# Antibody Fv design against an Actinomycetes DUF4873 protein

This site on the DUF4873 domain-containing protein from Actinomycetes posed a mixed chemical problem. Exposed aromatic rings lay among arginines and acidic residues, so a binder had to cover hydrophobic surface while leaving nearby charges paired or solvated. All structures and binding outcomes described here were computed, and none was measured.

Target sequence: MNSHSPHDDSDYIGSATVIIASNEVEVQVELRGFFQPIDGRFCWYGRVRQSDILDELLQGRRRSVVVRTRSGEAAGVIGDRDFWGRYRIQGRGRPPYPIPSSLEEVEATPG

Starting Fv: VH: QITLKESGPTLVKPTQTLTLTCTFSGFSLTTEDFGVSWIRQPPGKALEWLASILETGGKLYNPSLKSRLTVTKDTSKNQVVLTMTNMDPVDTATYYCARLTDNYFDYWGQGTLVTVSS VL: DIQMTQSPSSLSTSVGDRVTITCRASQDLGFYVAWYQQKPGKAPKLLIYDMHILHSGVASRFSGSGSGTDFTFTISSLQPEDVATYFCQQTKPAPLTFGQGTKLEIK

Predicted complex (target, then binder):
């Protein structure tokens, strides 16, 4: 283990569909998550590889999205590009990728 | 093992052009999602980002200094070069090159102090 | 430009104590904060990125937390080798900007 790239520690690296209104865009994503004690919820976030289609659809704006993988879907927000033109994406609650059963129990409990 | 090292003059006179070279090893600036950035630190003061060059050849400059800065790379030599024109005594600082990933700097060179005085 | 304001500017405490340093951004950063350690005469060393994730090889006594505009860096039990200046950095938009630093000493 000797690459020090942050994406080496991601919970999910792979294909996804970003859904913006009626548009579905196939992308590559790198996502990770953590439980945030302050608000008591799982938070997930990461990056979406550069996409000319996303550039056209977003035009520099933050947008609500649904992120779909073969493991599930989750609501999120996309926007803010890094120096590589990769979009930052994030959401709260159950992520669009598999998480441990104990975290699923925490997310399902009302408080 | 990832390393970066700055080289160039340690003393320049006001109005002269500064040219610094960053020589790096342990990563690729052609096929990996990394960049190389220049950051300076005046004695006892905060770090200031100057410029970055990406593996794609894309360049980014601090807007407050953009007219004075040029960054280039020579990937066959594993080198990145910063040029800064019209140096002034306020530009006296330690100049670092660092590996850029996801808009932060995970490996740094040792730095080189550049003094601008007549 | 996003301004990063650190507090305190300096701090003197004892080995084994818990150390807390804060950084406030002029705009919402989400999770996009990094923390660096700089020992006298040395280059900065990355400790934390994405607000809470330890860089490879960084000791577990270091941690980060926060949200939005307010971010906290913590050393759970200060060690002698932790004497340094600590900086935050916003990693969101260019120009990338740093806090002015917090000098940490052992009394």
């Amino acid at each position: 283990m000797n690459s020090h790239s942050p994406h080496d520690d991601s919970d999910y690296i792979g294909s996804a569909t970003v859904i913006i209104a009626s548009n579905e865009v196939e992308v590559q994503v790198e996502l990770r998550g953590f439980f945030q004690p302050i608000d008591g919820r799982f938070c997930w976030y990461g990056r979406v590889r550069q996409s000319d289609i996303l550039d056209e659809l977003l035009q520099g704006r933050r947008r609500s999205v649904v992120v779909r993988t073969r493991s599930g879907e989750a609501a999120g927000v996309i926007g803010d590009r890094d120096f590589w033109g990769r979009y930052r994406i994030q959401g709260r609650g159950r992520p669009p990728y598999p998480i441990p059963s104990s975290l699923e129990e925490v997310e399902a409990t009302p408080g | 093992q990832i390393t970066l090292k700055e080289s160039g003059p340690t003393l320049v006179k006001p109005t002269q052009t500064l040219t610094l070279t960053c020589t790096f090893s342990g990563f690729s600036l052609t096929t990996e999602d990394f960049g190389v950035s220049w950051i300076r630190q005046p004695p006892g003061k905060a770090l200031e980002w100057l410029a970055s060059i990406l593996e794609t050849g894309g360049k980014l400059y601090n807007p407050s200094l953009k007219s004075r800065l040029t960054v280039t790379k020579d990937t066959s030599k594993n080198q990145v070069v910063l040029t800064m024109t019209n140096m002034d005594p306020v530009d006296t600082a330690t100049y670092y090159c660092a590996r850029l990933t996801d808009n932060y700097f995970d490996y740094w060179g040792q730095g080189t102090l550049v003094t601008v005085s007549s | 430009d996003i301004q990063m304001t650190q507090s305190p500017s300096s701090l003197s405490t004892s080995v084994g104590d818990r150390v807390t340093i804060t950084c406030r951004a002029s705009q919402d950063l989400g999770f996009y904060v990094a923390w660096y350690q700089q020992k006298p005469g040395k280059a900065p060393k990355l400790l934390i990125y994405d607000m809470h994730i330890l860089h490879s090889g960084v000791a577990s006594r270091f941690s980060g937390s926060g949200s939005g505009t307010d971010f906290t860096f913590t050393i759970s039990s200060l060690q002698p080798e932790d004497v340094a200046t600590y900086f935050c950095q916003q990693t969101k938009p260019a120009p990338l900007t740093f806090g002015q630093g917090t000098k940490l000493e052992i009394k």

Numbering is sequential along each chain, and binder residues are marked VH or VL. At the start, the target's Phe83–Trp84 loop met VH Leu54 and Leu100, while VH Asp33 and Asp102 paired with target arginines. VL CDR-L1 and CDR-L2 covered target Phe34 and Tyr45 on the strands. Each candidate was built from and compared with the baseline, the best design at that point.

## 1. VL H52F

VL H52F, in CDR-L2, performed about as well as the baseline in silico and was not kept. Histidine had touched target Phe34 and hydrogen-bonded to target Tyr45. Phenylalanine retained only the ring contact, suggesting that the hydrogen bond was dispensable.

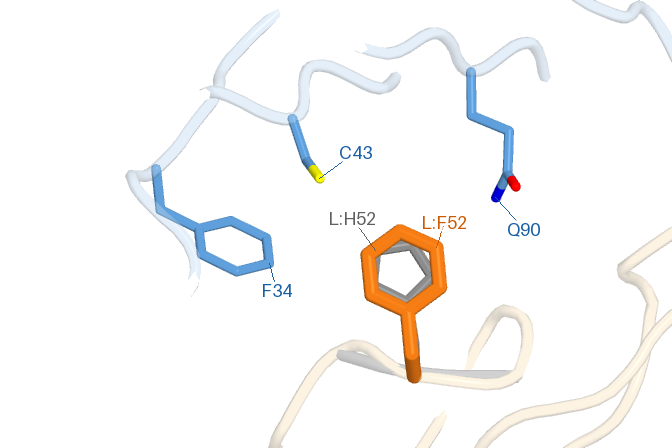
VL H52F is shown with the old binder overlaid on the new pose, the old side chain gray, the new one orange, and target Phe34, Cys43 and Gln90 blue. Only one of the repeated predictions is pictured each time, with dashes for its possible hydrogen bonds; the description keeps to bonds found in a majority of the models.

## 2. VH R99K

The CDR-H3 mutation VH R99K made no clear computed difference, so arginine stayed. Both cations only grazed target His4. Some contacts from VH Ser52 and Asn103 to the target's Asp82–Phe83 segment disappeared without apparent cost.

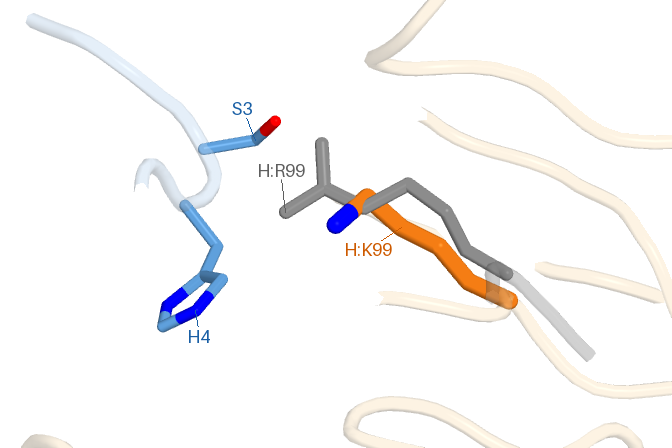
VH R99K is shown near target Ser3 and His4.

## 3. VL Y32L

With VL Y32L in CDR-L1, the candidate roughly matched the baseline and was set aside. Leucine preserved tyrosine's packing against target Arg88 and also reached target Asp80. Among other shifts, VL Asp50 exchanged its hydrogen bond to target Tyr45 for a salt bridge to target Arg88, so gains and losses may have cancelled.

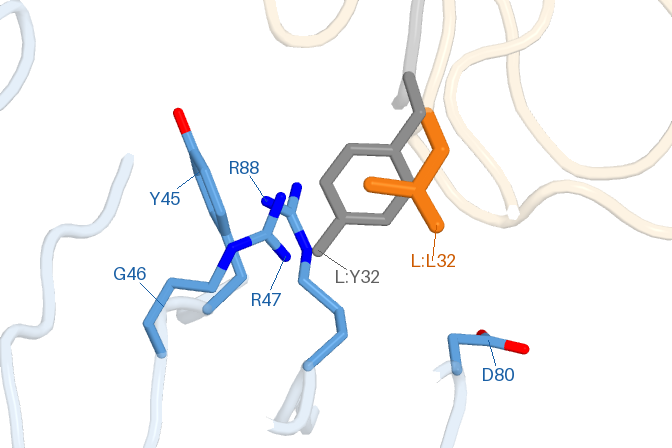
VL Y32L appears with target Tyr45, Asp80 and Arg88.

## 4. VH F34L / VL S56T

Together, VH F34L / VL S56T outperformed the baseline in silico and were carried forward. In CDR-H1, phenylalanine had brushed target Ser5 and Trp84, whereas leucine brushed only the latter. In CDR-L2, threonine rested against target His4, where serine had lacked a stable partner.

Elsewhere, VH Asp102 gained packing against target Arg47, VL Tyr32 bonded to the target Gly46 backbone, and VL Tyr49 left target Pro6. Either reduced bulk in CDR-H1 or threonine's extra methyl could have helped.

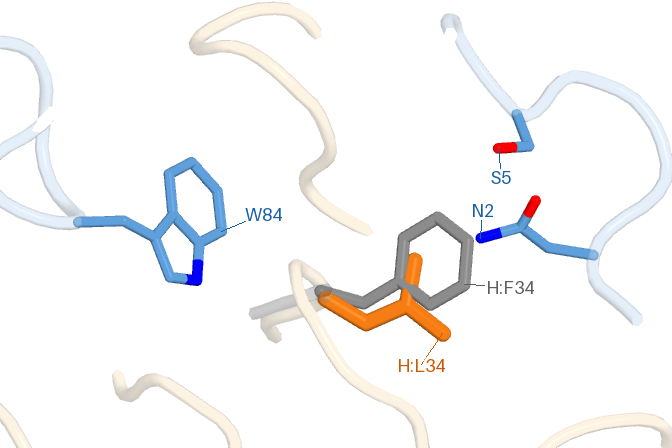
VH F34L is shown beside target Asn2, Ser5 and Trp84.

## 5. VL F31R/Y32M

The CDR-L1 pair VL F31R/Y32M underperformed in silico and was dropped. Phenylalanine had covered target Phe34, Cys43 and Tyr45. Of these, arginine reached only Phe34, and it brought positive charge near target Arg88. Methionine kept tyrosine's contact with target Arg88 and added Asp80, but lost Tyr45 and the Gly46 backbone bond. Reduced aromatic coverage and repulsion were both plausible causes.

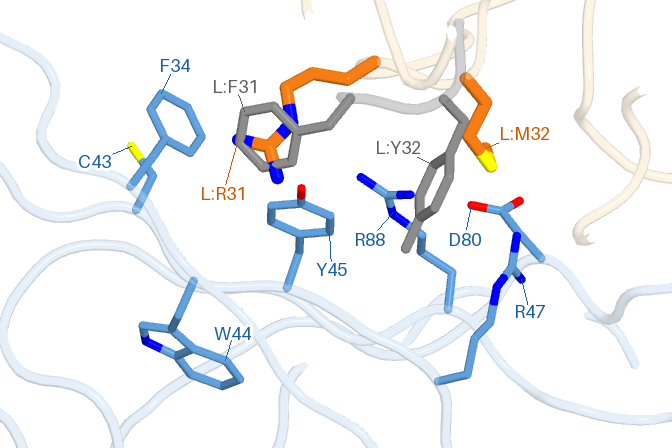
VL F31R/Y32M appears with target Phe34, Cys43, Tyr45, Asp80 and Arg88.

## 6. VL F31Y

VL F31Y came out about level with the baseline, which stood. Tyrosine lost phenylalanine's contact with target Cys43 but still lay against target Phe34 and Tyr45. Keeping a ring against those rings apparently sufficed.

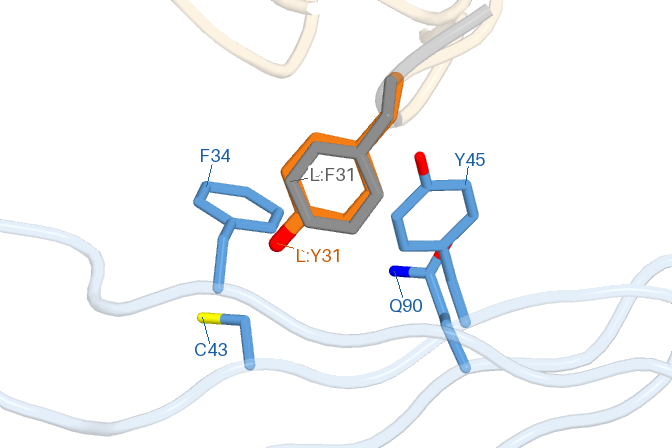
VL F31Y is drawn with target Phe34, Cys43, Tyr45 and Gln90.

## 7. VH S52E

VH S52E, in CDR-H2, underperformed severely in silico and was discarded. Serine had sat against target Phe83. The variant could not be placed reliably on the target, so its contacts were unknown. A longer, charged side chain probably fitted poorly in the hydrophobic surroundings of that ring.

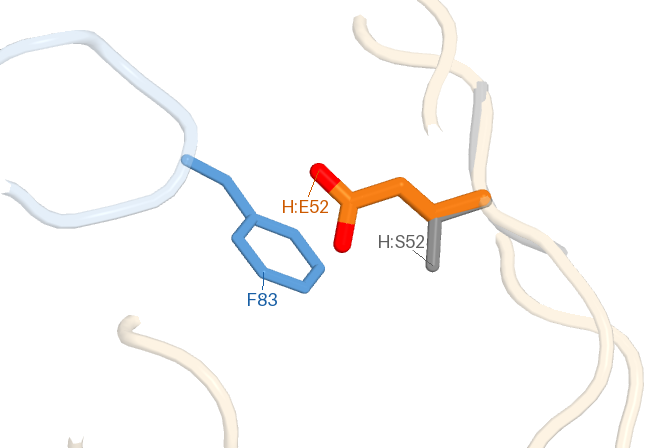
VH S52E is shown by target Phe83, with the variant overlaid on the earlier design's pose.

## 8. VH R99K

On the updated baseline, VH R99K again changed little in silico and was not adopted. Arginine had lightly touched target Ser3 and His4, while lysine made no persistent contact. VH Asp33 gained packing against target Arg86, perhaps offsetting the loss of VH Trp49 and Ser52 contacts with target Phe83.

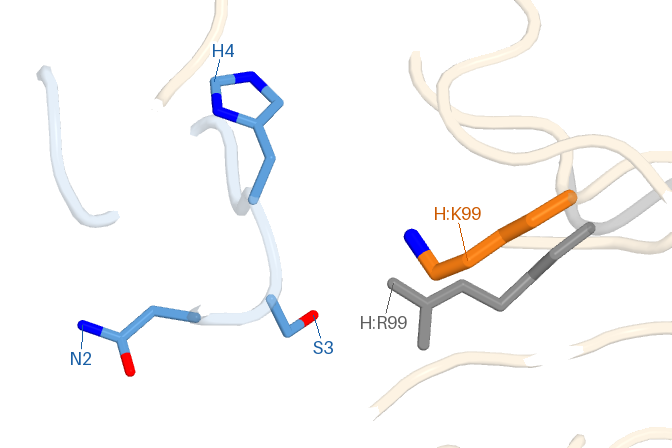
VH R99K appears beside target Asn2, Ser3 and His4.

## 9. VH L34Y

The candidate carrying VH L34Y underperformed in silico, leaving leucine in place. Tyrosine skimmed target Trp84, as leucine had, and also target Ser5. VH Asp102 lost its packing against target Arg47, and VL Lys92 its backbone hydrogen bond to target Arg88. With so little direct contact, the larger ring may have acted by shifting neighbouring loops.

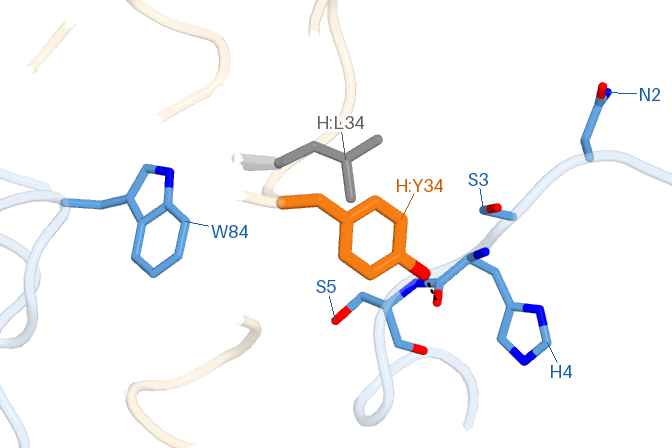
VH L34Y is shown with target Asn2 through Ser5 and Trp84.

## 10. VH L100G

In CDR-H3, VH L100G underperformed the baseline in silico and was not retained. Leucine had pressed against target Phe83 and Trp84, but glycine scarcely reached Trp84. VH Asp102 also stopped packing against target Arg47. Removing the side chain likely uncovered the rings and loosened the loop.

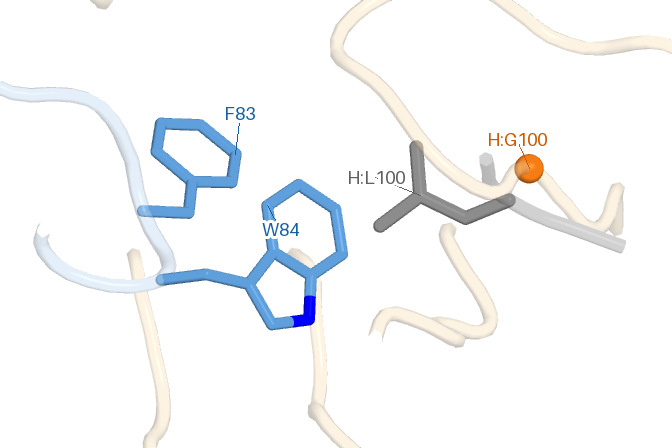
VH L100G is drawn beside target Phe83 and Trp84.

## 11. VH E32R

The CDR-H1 charge reversal VH E32R outperformed the baseline in silico and replaced it. Glutamate had hardly touched target Arg49, whereas arginine packed against it despite their like charges. VH Asp33 gained packing against target Arg86, and VL Tyr32 lost its bond to the target Gly46 backbone. Arginines can stack their flat guanidinium groups, so added contact may have outweighed repulsion.

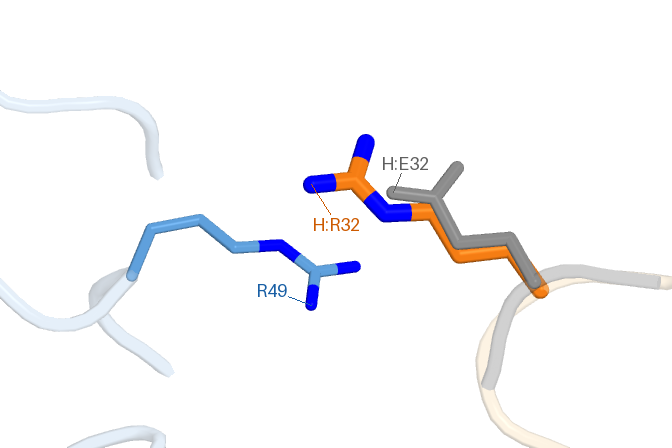
VH E32R is shown next to target Arg49.

## 12. VH R99N / VL K92W

Combining VH R99N / VL K92W gave a near tie in silico, and neither was kept. Asparagine lost the bond that VH Arg99 now made to the target His4 backbone. In CDR-L3, tryptophan preserved lysine's packing against target Asp80 and Arg88 and removed a like charge near target Arg62, but the backbone bond to Arg88 disappeared. New hydrogen bonds elsewhere, including VH Asp33 to target His7, may have compensated.

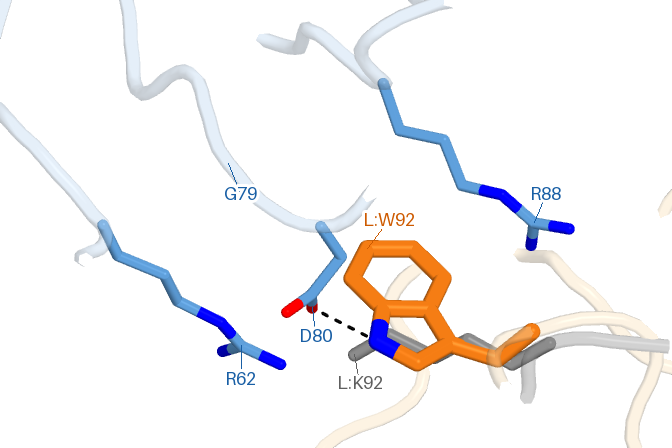
VL K92W appears with target Arg62, Gly79, Asp80 and Arg88.

## 13. VH R32D / VL M51L

VH R32D / VL M51L underperformed by a wide margin in silico and was rejected. Aspartate gave up arginine's packing against target Arg49, and leucine in CDR-L2 gave up methionine's against target Phe34. Neither found another stable partner. Both shorter side chains may have lacked reach, though their shares of the loss could not be separated.

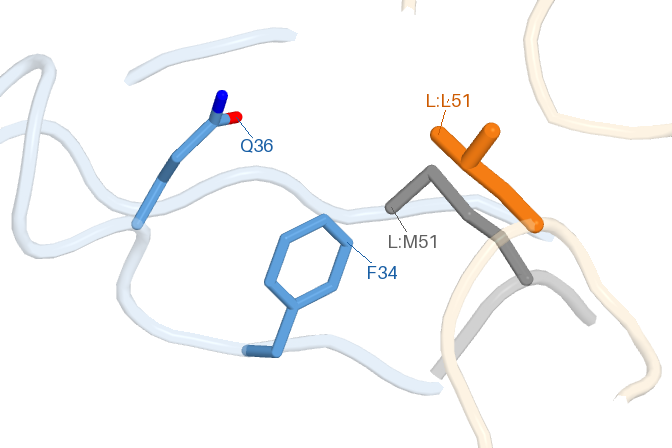
VL M51L is shown near target Phe34 and Gln36.

## 14. VH L60Y

With VH L60Y in CDR-H2, the design underperformed in silico, so leucine remained. Tyrosine kept the packing against target Phe83 and added a hydrogen bond to its backbone. However, hydrogen bonds from VH Arg99, VL Tyr49 and VL Lys92 to target His4, Asp9 and Arg88, respectively, were lost. Accommodating the larger ring may have shifted the wider interface.

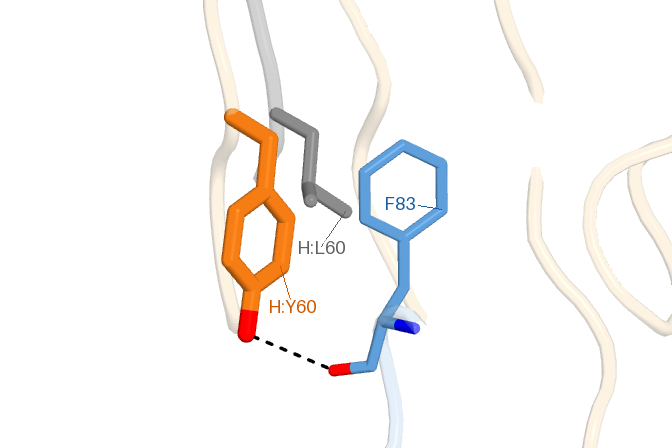
VH L60Y is drawn beside target Phe83.

## 15. VL F31Y/Y32S

The double mutation VL F31Y/Y32S underperformed heavily in silico and went no further. VL residue 31 left target Phe34, Cys43 and Tyr45 for target Arg88 and Gln90. Serine bonded to target Asp80 but lost tyrosine's packing against target Tyr45 and Arg88. VL Asp50 also traded its polar links to target Arg32 and Tyr45 for a salt bridge to target Arg88. Because F31Y alone had been tolerated on an earlier baseline, the small serine or the combination was the likelier cause.

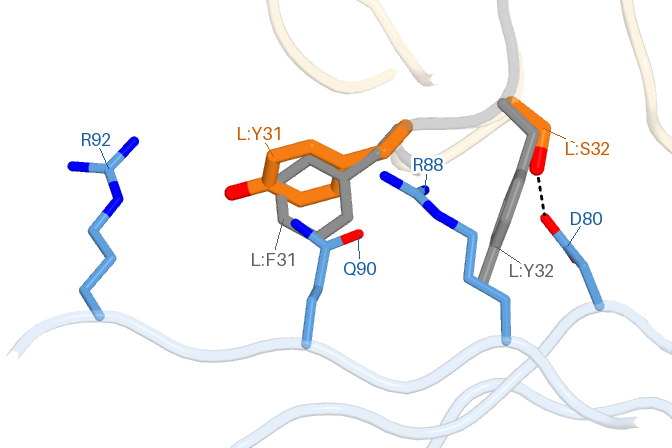
VL F31Y/Y32S appears with target Asp80, Arg88, Gln90 and Arg92, with the old binder overlaid on the new pose.

## 16. VH E55M / VL F31L

In silico, VH E55M / VL F31L greatly underperformed the baseline, which stayed unchanged. Methionine in CDR-H2 lost glutamate's hydrogen bond to target Trp84 and formed no lasting contact. Leucine still touched target Phe34 and Tyr45 but missed Cys43. Losing a good hydrogen-bond acceptor, a flat ring or both could explain the drop.

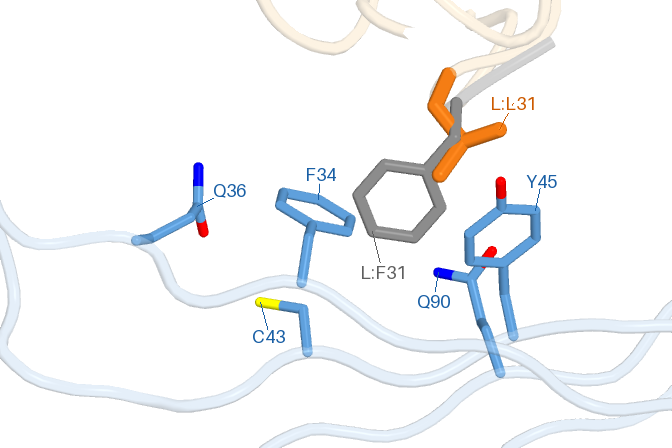
VL F31L is shown with target Phe34, Cys43 and Tyr45.

## 17. VH N103Q

VH N103Q, in CDR-H3, outperformed the baseline in silico and was adopted. Glutamine retained asparagine's packing against target Phe83 and the hydrogen bond to its backbone, while adding contact with target Asp82 and a hydrogen bond to target Arg88. The extra methylene apparently let the side chain span these partners. The VH Leu34 backbone also bonded to target Trp84, although VL Lys92 stopped packing against target Asp80.

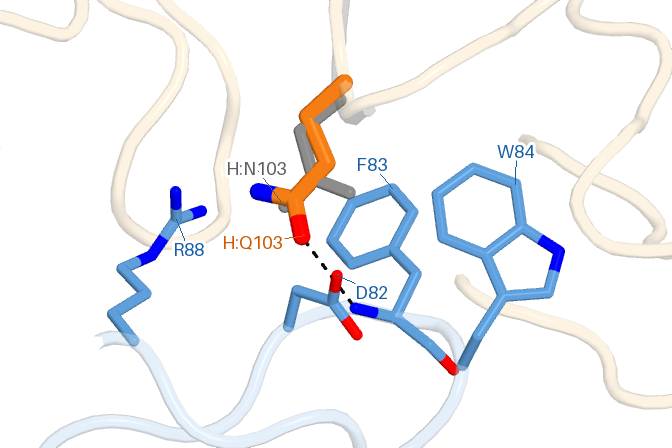
VH N103Q appears among target Asp82, Phe83, Trp84 and Arg88.

## 18. VH S52G

VH S52G performed on a par with the baseline in silico and was not taken up. Serine by now only grazed target Phe83, and glycine had no consistent contact. Taken with S52E, this suggested that being small and uncharged mattered more here than the hydroxyl.

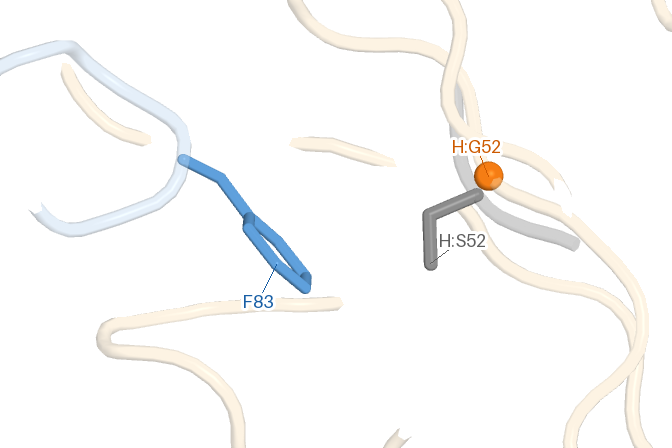
VH S52G is shown near target Phe83.

## The resulting design and what the predictions favored

Candidate 17 was the best overall. It carried VH E32R/F34L/N103Q and VL S56T, far outperformed the starting Fv in silico, and had a confidently predicted interface.

Final Fv: VH: QITLKESGPTLVKPTQTLTLTCTFSGFSLTTRDLGVSWIRQPPGKALEWLASILETGGKLYNPSLKSRLTVTKDTSKNQVVLTMTNMDPVDTATYYCARLTDQYFDYWGQGTLVTVSS VL: DIQMTQSPSSLSTSVGDRVTITCRASQDLGFYVAWYQQKPGKAPKLLIYDMHILHTGVASRFSGSGSGTDFTFTISSLQPEDVATYFCQQTKPAPLTFGQGTKLEIK

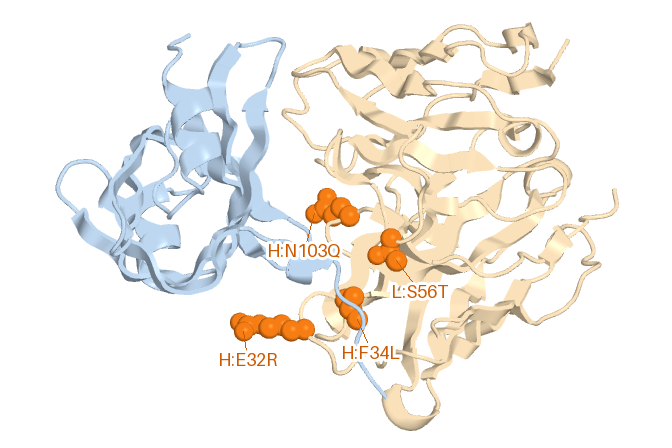
The final complex is shown with the target pale blue, the binder pale orange and side chains that differ from the start as orange spheres.

The predictions favored a hydrophobic enclosure for the target's Phe83–Trp84 loop, formed by VH Trp49, Leu54, Leu60 and Leu100 with VL Ala94 and Leu96. Leucine did better than tyrosine at VH 34 and 60, and better than glycine at VH 100. VH 52 tolerated serine or glycine but not glutamate.

Around that enclosure, the favored design used polar side chains with sufficient reach. VH Gln103 linked target Phe83 and Arg88, and VH Glu55 bonded to target Trp84. VH Asp33 paired with target Arg49 and Arg86, and VH Asp102 with target Arg47 and Arg86, though neither aspartate was varied. Charge alone was an unreliable guide, since arginine beat glutamate at VH 32 beside target Arg49.

Over target Phe34 and Tyr45, the predictions favored an aromatic ring at VL 31, tyrosine or leucine at VL 32, and methionine at VL 51, although the evidence against alternatives came from paired mutations. Overall, they argued against uncovering the target's rings, putting charge into the enclosure around target Phe83, or gaining a local hydrogen bond at the expense of contacts elsewhere.